User: What surface does this 93-residue minibinder cover on its target, a GNAT family protein?

Target: MIEGKLTRLRALRAEDAEDHLRWRNDPEVVKWSAAGDPCFGPVTAEAIGLTFDALLRLVPREAAVLTVEDRTDGRVIGMADYRDLDPYAGVATLGVTIGEPEFWGRGHGSEALGLLVDHLFGAYGLRRLELDTWSGNERAVRAFGKLGFREEGRRREAVLMGGERYDRVLFGLLRSEWEAARG

Starting binder: SEEGRKKLERFIEFKLKTFEKAKERGGGSRRRKVKYLEERLKKLEKDLNENGSLSEEQIEELKRILRSLNPRQFFFYFLGLAAEIIVDEYMRN

Predicted structure:
């Protein structure tokens, strides 16, 4: 369990599946988190159940999903994840989604991401963390910058959202940069 | 196990539905890649049903296909990972 001022990160539990079903099938949550891939539509309760059943037995080596709770009342409000963890290269890809709209724009997502960053650099000794978003998600772009991530490029028109094309914006953060900011 | 077999069949079914949707929206190169992966998955499913097992090479190919072309969205990444776990549990034990 990893705690901040606003949020807490914890291991995935079976009952979280209901929240994930709701978020995955909410067009507004999907819009901001999915980057608009139309090949993958809504999911069934059965698909989420099967995924959770298998993942609750996973020994996290290359990936994990953590639940984000609001610290005030313990309400499940989102998820934080890392993927493609490569222990030789010391790299992982991150994600954070706040699935409850009343918690958007209040610092919860930024704190949760920061907690995950500190954990991966501090406990796992990683060298570099990566993430991306789409150019229309200006809140995420600003939040990544405030956490110290540097924009490393844009894949032009790589994201289709609502019939419009946007760029995929790529970010990285080096351990040395993270250590310097903590000093 | 019988439970593991049923879970694998459901993951394969979900993946085939995903490929069907992907073929409707891709450009020529992506559509051809999706069609190729879909054909390979169907063949692996047929061989499994007919032979009751797959070779080591076929098991590794099945895992690669179940994780292929997943969007960046967290859920589909972990759906693929979960399917890989089930393949290992069912096909290797």
């Amino acid at each position: 369990m990893i705690e901040g001022k606003l949020t807490r990160l914890r291991a995935l539990r079976a009952e979280d599946a209901e929240d994930h079903l709701r978020w995955r099938n909410d067009p507004e949550v999907v819009k901001w988190s999915a980057a608009g891939d139309p090949c993958f539509g809504p999911v069934t309760a059965e698909a989420i159940g099967l995924t959770f059943d298998a993942l609750l037995r996973l020994v996290p080596r290359e990936a994990a999903v953590l639940t984000v709770e609001d610290r005030t009342d313990g309400r499940v409000i989102g998820m934080a994840d890392y993927r493609d963890l490569d222990p030789y290269a010391g790299v992982a890809t991150l994600g954070v989604t706040i699935g409850e709209p009343e918690f958007w724009g209040r610092g919860h997502g930024s704190e949760a991401l920061g907690l995950l960053v500190d954990h991966l650099f501090g406990a796992y000794g990683l060298r570099r963390l990566e993430l991306d978003t789409w150019s229309g998600n200006e809140r995420a772009v600003r939040a990544f910058g405030k956490l110290g991530f540097r924009e490393e490029g844009r894949r032009r028109e790589a994201v289709l959202m609502g019939g419009e094309r946007y760029d995929r914006v790529l970010f990285g953060l080096l351990r040395s940069e993270w250590e310097a900011a903590r000093g | 196990s019988e439970e593991g077999r049923k879970k694998l069949e459901r993951f394969i079914e979900f993946k085939l539905k995903t490929f069907e949707k992907a073929k409707e929206r891709g450009g020529g190169s992506r559509r051809r890649k999706v069609k190729y992966l879909e054909e390979r998955l169907k063949k692996l499913e047929k061989d499994l049903n007919e032979n009751g097992s797959l070779s080591e090479e076929q098991i590794e190919e099945l895992k690669r296909i179940l994780r292929s072309l997943n969007p960046r969205q967290f859920f589909f990444y972990f759906l693929g990972l979960a399917a890989e776990i089930i393949v290992d549990e069912y096909m290797r034990n």

Reply: It covers a largely hydrophobic target helix bearing A47, L50, T51 and L55, a loop around F40, and strands carrying V65, M79, D81 and R83. The binder meets them with helix 1, helix 4 and the loop before helix 4. All structures and effects here come from a model's assessment of the interface, not from measurement.

User: What does F76A do in the binder?

Reply: Predicted binding is about unchanged. In helix 4, F76 lies against target R24, F40 and V43, whereas alanine reaches only F40. The ring appears dispensable, but removing it brings no advantage, so the starting design stays.

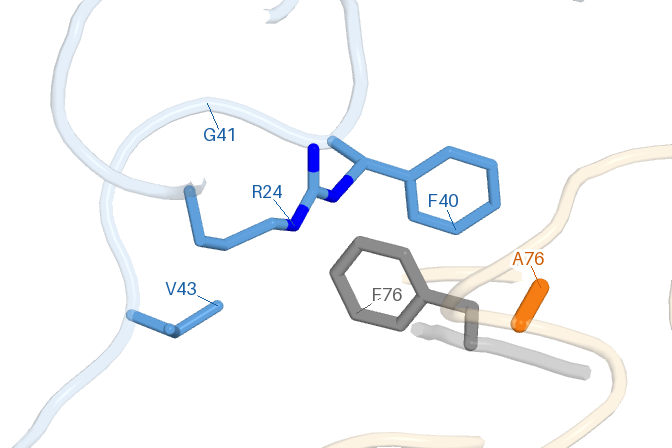
F76A beside target R24, F40 and V43, with the old side chain gray, the new one orange and target residues blue. In every panel, a dashed line is a polar contact in that particular model; the description keeps to bonds found in a majority of the models.

User: And R67A?

Reply: This variant is less likely to bind, by the model. R67 in helix 3 has no consistent target contact, yet with alanine the binder cannot be placed reliably. The contacts do not explain this, and arginine stays.

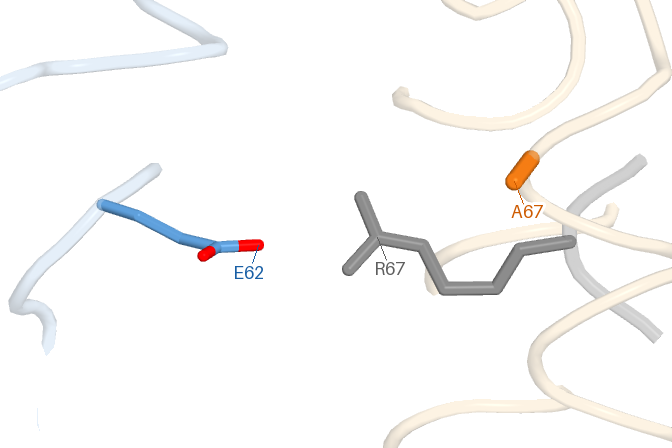
R67A, overlaid on the earlier design's pose, near target E62.

User: What about Q73D?

Reply: The modelled interface improves. In the loop before helix 4, glutamine touches target A34, while aspartate forms a salt bridge with target R24. Pairing opposite charges probably anchors the loop, and binder R72 also gains contact with target A35. This becomes the best design so far.

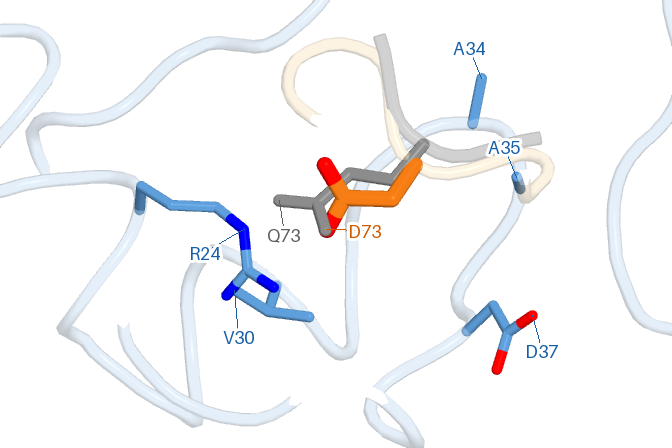
Q73D with target R24, A34 and A35.

User: How does F11L fare?

Reply: It is predicted to improve binding, and is carried forward. Both side chains meet target L50 from helix 1. Elsewhere, binder P71 gains a backbone hydrogen bond to target R83, and binder L69 reaches target F40. The smaller leucine may let the binder settle differently while preserving a hydrophobic contact.

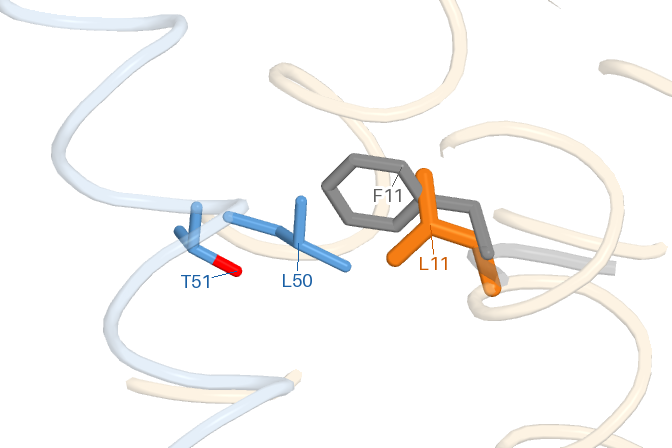
F11L with target L50 and T51.

User: What happens with L79P?

Reply: The modelled interface deteriorates, so leucine stays. L79 only grazes target A47 and T51, and proline still grazes T51. However, proline lacks a backbone amide hydrogen and may distort helix 4, which would fit the loss of the salt bridge between binder D73 and target R24.

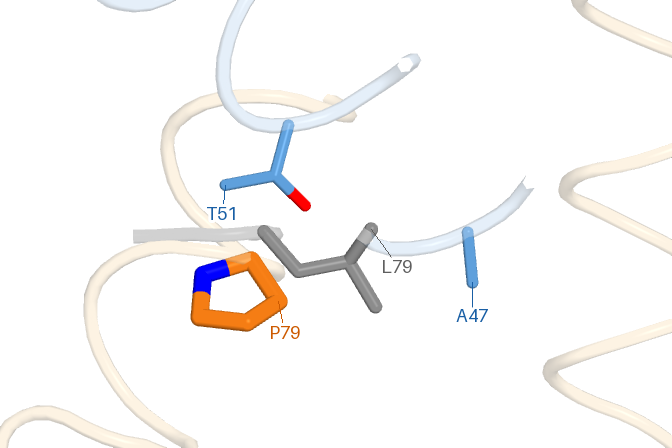
L79P with target A47 and T51.

User: And F75L?

Reply: The mutation is predicted to impair binding and is dropped. From helix 4, F75 spans target R24, V43, A47, I48 and T51. Leucine loses R24 and A47, suggesting that this broad patch needs the ring's larger surface.

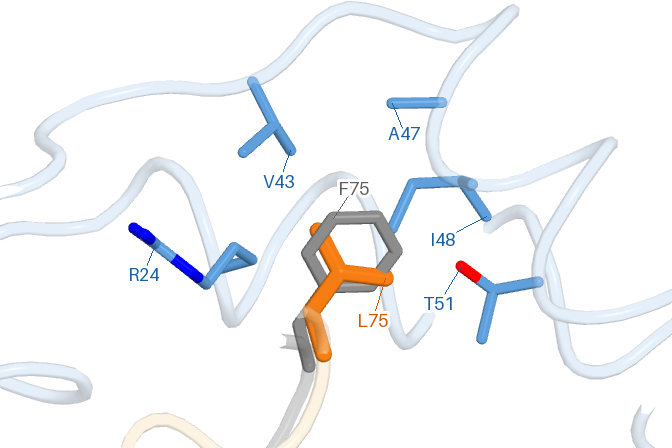
F75L among target R24, V43, A47, I48 and T51.

User: What does G4R do?

Reply: It makes binding more likely, by the model, and joins the best design so far. Neither residue holds a steady target contact, so there is no direct explanation. Arginine favors helices more than glycine does and might stabilize helix 1.

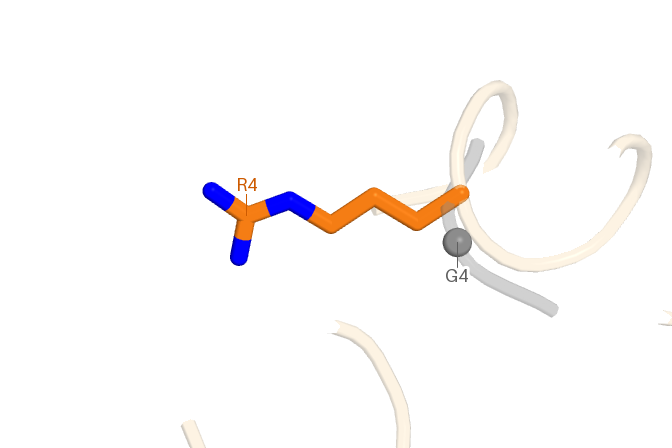
G4R, with no target residue close enough to draw.

User: How about F78L?

Reply: Binding is predicted to improve, and leucine is kept. F78 in helix 4 contacts target L55, A63, A64, V65, D81 and R83. Leucine retains L55 and V65 and trades the rest for F52 and M79. A smaller aliphatic side chain seems to fit this hydrophobic patch better, without pressing against the charged residues.

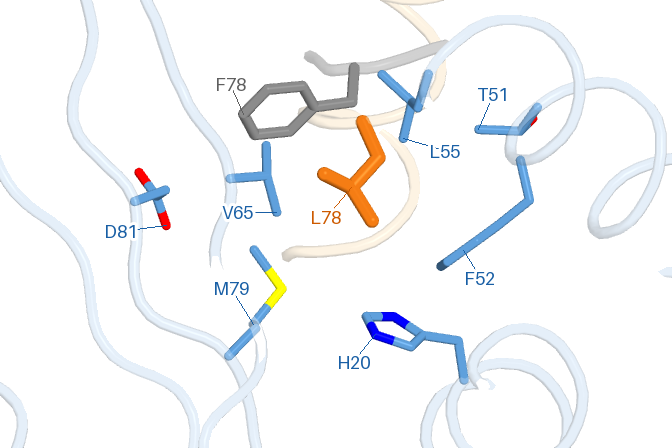
F78L with target F52, L55, V65, M79 and D81.

User: And L81I?

Reply: The variant is less likely to bind, by the model. Binder L81 in helix 4 rests against target L55 and A63, whereas isoleucine meets P60 and E62. Branching nearer the backbone apparently steers it away from the hydrophobic patch. Leucine stays.

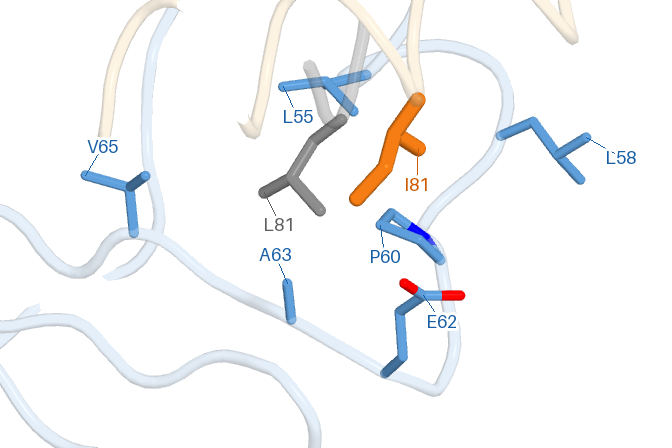
L81I with target L55, P60, E62 and A63.

User: What comes of K7E+A22I+L48I+Y77R?

Reply: Together they improve the modelled interface, and all are carried forward. In helix 1, K7 pairs with target D53 but sits near the like charge of target R57; glutamate pairs with R57 instead. In helix 4, R77 keeps the tyrosine's contacts with target D81 and R83 and adds a salt bridge to D81, though R83 shares its charge. Binder I22 brushes target C39 as well as the F40 that alanine grazed, and binder position 48 in helix 2 remains without steady contact. Better charge matching is plausible, but no single mutation can take the credit.

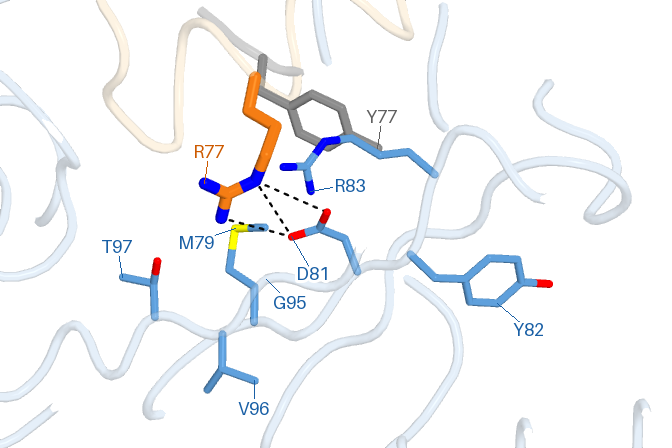
Y77R with target M79, D81 and R83.

User: What about T18N?

Reply: The modelled interface is about as good as before. Threonine in helix 1 has no stable target contact in this design, and asparagine reaches target F40. An added contact need not bring a benefit, and T18 stays.

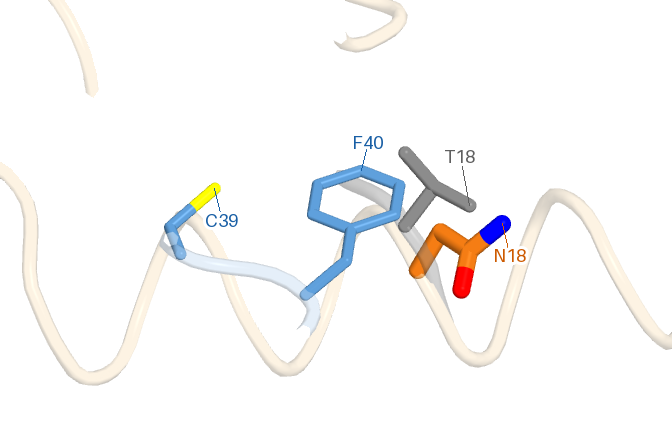
T18N with target C39 and F40.

User: And D73S?

Reply: It is predicted to impair binding greatly. The loop aspartate touches target V30 and A34 and pairs with R24, while serine keeps only A34. Both glutamine and serine fare worse than aspartate, which points to the negative charge as the useful feature. D73 stays.

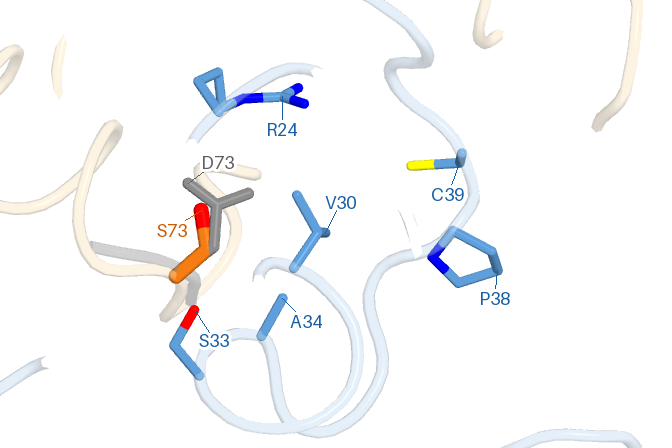
D73S with target R24, V30 and A34.

User: What does Y36E do?

Reply: Binding becomes far less likely, by the model, so tyrosine stays. Y36 in helix 2 makes no lasting target contact, yet the variant has no dependable placement on the target. Tyrosine may support the binder's own fold, though the interface contacts cannot show that.

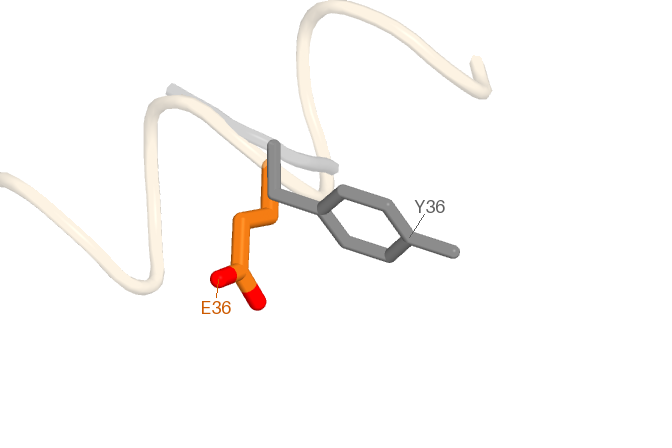
Y36E, overlaid on the earlier design's pose, with no target residue near enough to draw.

User: How does L79P fare in the current design?

Reply: The modelled interface deteriorates sharply, and proline is again dropped. Either residue only skims target T51, but the binder shifts, separating its D73 from target R24 and its K21 from target F40. Setbacks in both backgrounds suggest that helix 4 needs a regular backbone here.

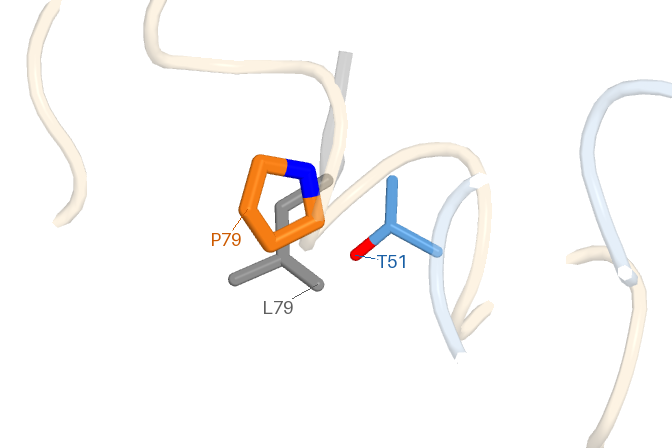
L79P beside target T51.

User: And R25L?

Reply: Predicted binding hardly changes. Arginine in helix 1 leans on target F40, and leucine moves to the neighboring C39. This target loop seems to accept either, and R25 stays.

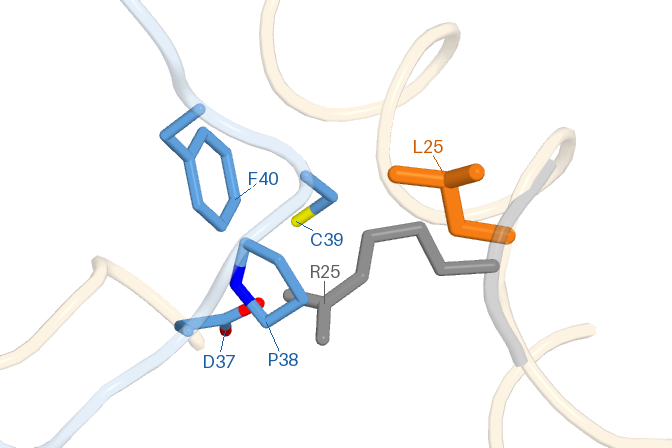
R25L with target P38, C39 and F40.

User: What about R72S+D73S+F74M+D88N?

Reply: The combination is predicted to impair binding severely and is dropped. In the binder loop, S72 keeps the backbone hydrogen bond with target A35 and hydrogen-bonds to target R168, but loses arginine's salt bridge to target D132. S73 gives up the bridge to target R24. In helix 4, M74 retains target M79 and T97 but loses the ring's contacts with W23, R24 and S33. Binder position 88 has no steady contact either way. D73S alone causes a large setback, so the cost of the others is unknown.

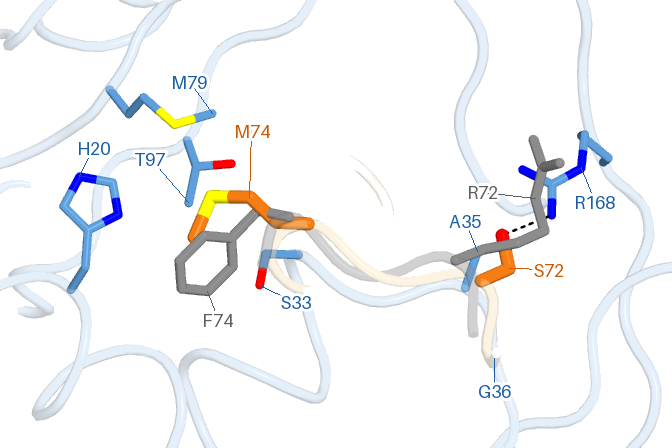
F74M and R72S with target S33, A35, M79, T97 and R168.

User: What does R77E do?

Reply: The variant is about as likely to bind, by the model. Arginine forms a salt bridge with target D81, and glutamate forms one with target R83. With both charges side by side, this surface apparently offers a partner for either. R77 stays.

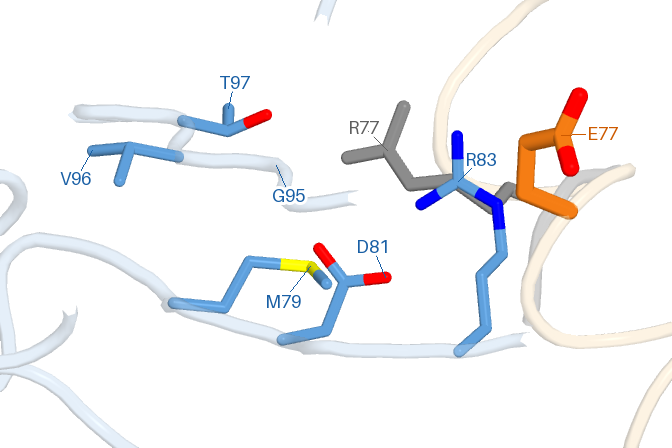
R77E with target D81 and R83.

User: And L78I?

Reply: The modelled interface holds roughly level. Isoleucine keeps leucine's contacts with target L55, V65 and M79 and adds T51. This site seems to tolerate either branching pattern, unlike binder position 81. L78 stays.

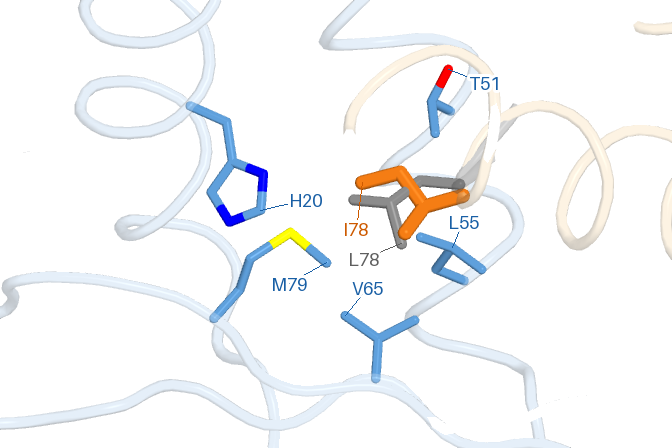
L78I with target T51, L55, V65 and M79.

User: Which design is best overall?

Reply: The one carrying G4R+K7E+F11L+A22I+L48I+Q73D+Y77R+F78L. By the model, it is far more likely to bind than the start, and its interface is predicted with confidence.

Final binder: SEERRKELERLIEFKLKTFEKIKERGGGSRRRKVKYLEERLKKLEKDINENGSLSEEQIEELKRILRSLNPRDFFFRLLGLAAEIIVDEYMRN

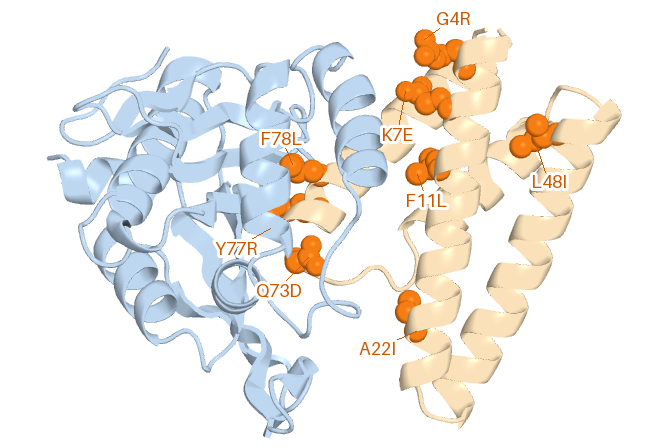
The final complex, with the target pale blue, the binder pale orange and side chains that differ from the start as orange spheres.

User: What does this target want from a binder?

Reply: The predictions favor a hydrophobic face on helix 4 with carefully matched shapes: phenylalanine at 75 over target V43, A47 and I48, leucine or isoleucine at 78 against target L55, V65 and M79, and leucine rather than isoleucine at 81. Binder F74, A82, I85 and I86 extend that face, though their separate contributions are untested.

Beside it, they favor aspartate at binder position 73, paired with target R24. Binder E7 and R72 also find opposite charges in target R57 and D132, with less certain benefit, while position 77 takes either charge. Helix 1 does better with arginine at 4 and leucine at 11, and binder positions 18, 25 and 76 tolerate the substitutions tried.

The predictions disfavor serine at 73, leucine at 75 and proline at 79. They also argue for keeping binder Y36 and R67, which appear to matter even without a steady hold on the target.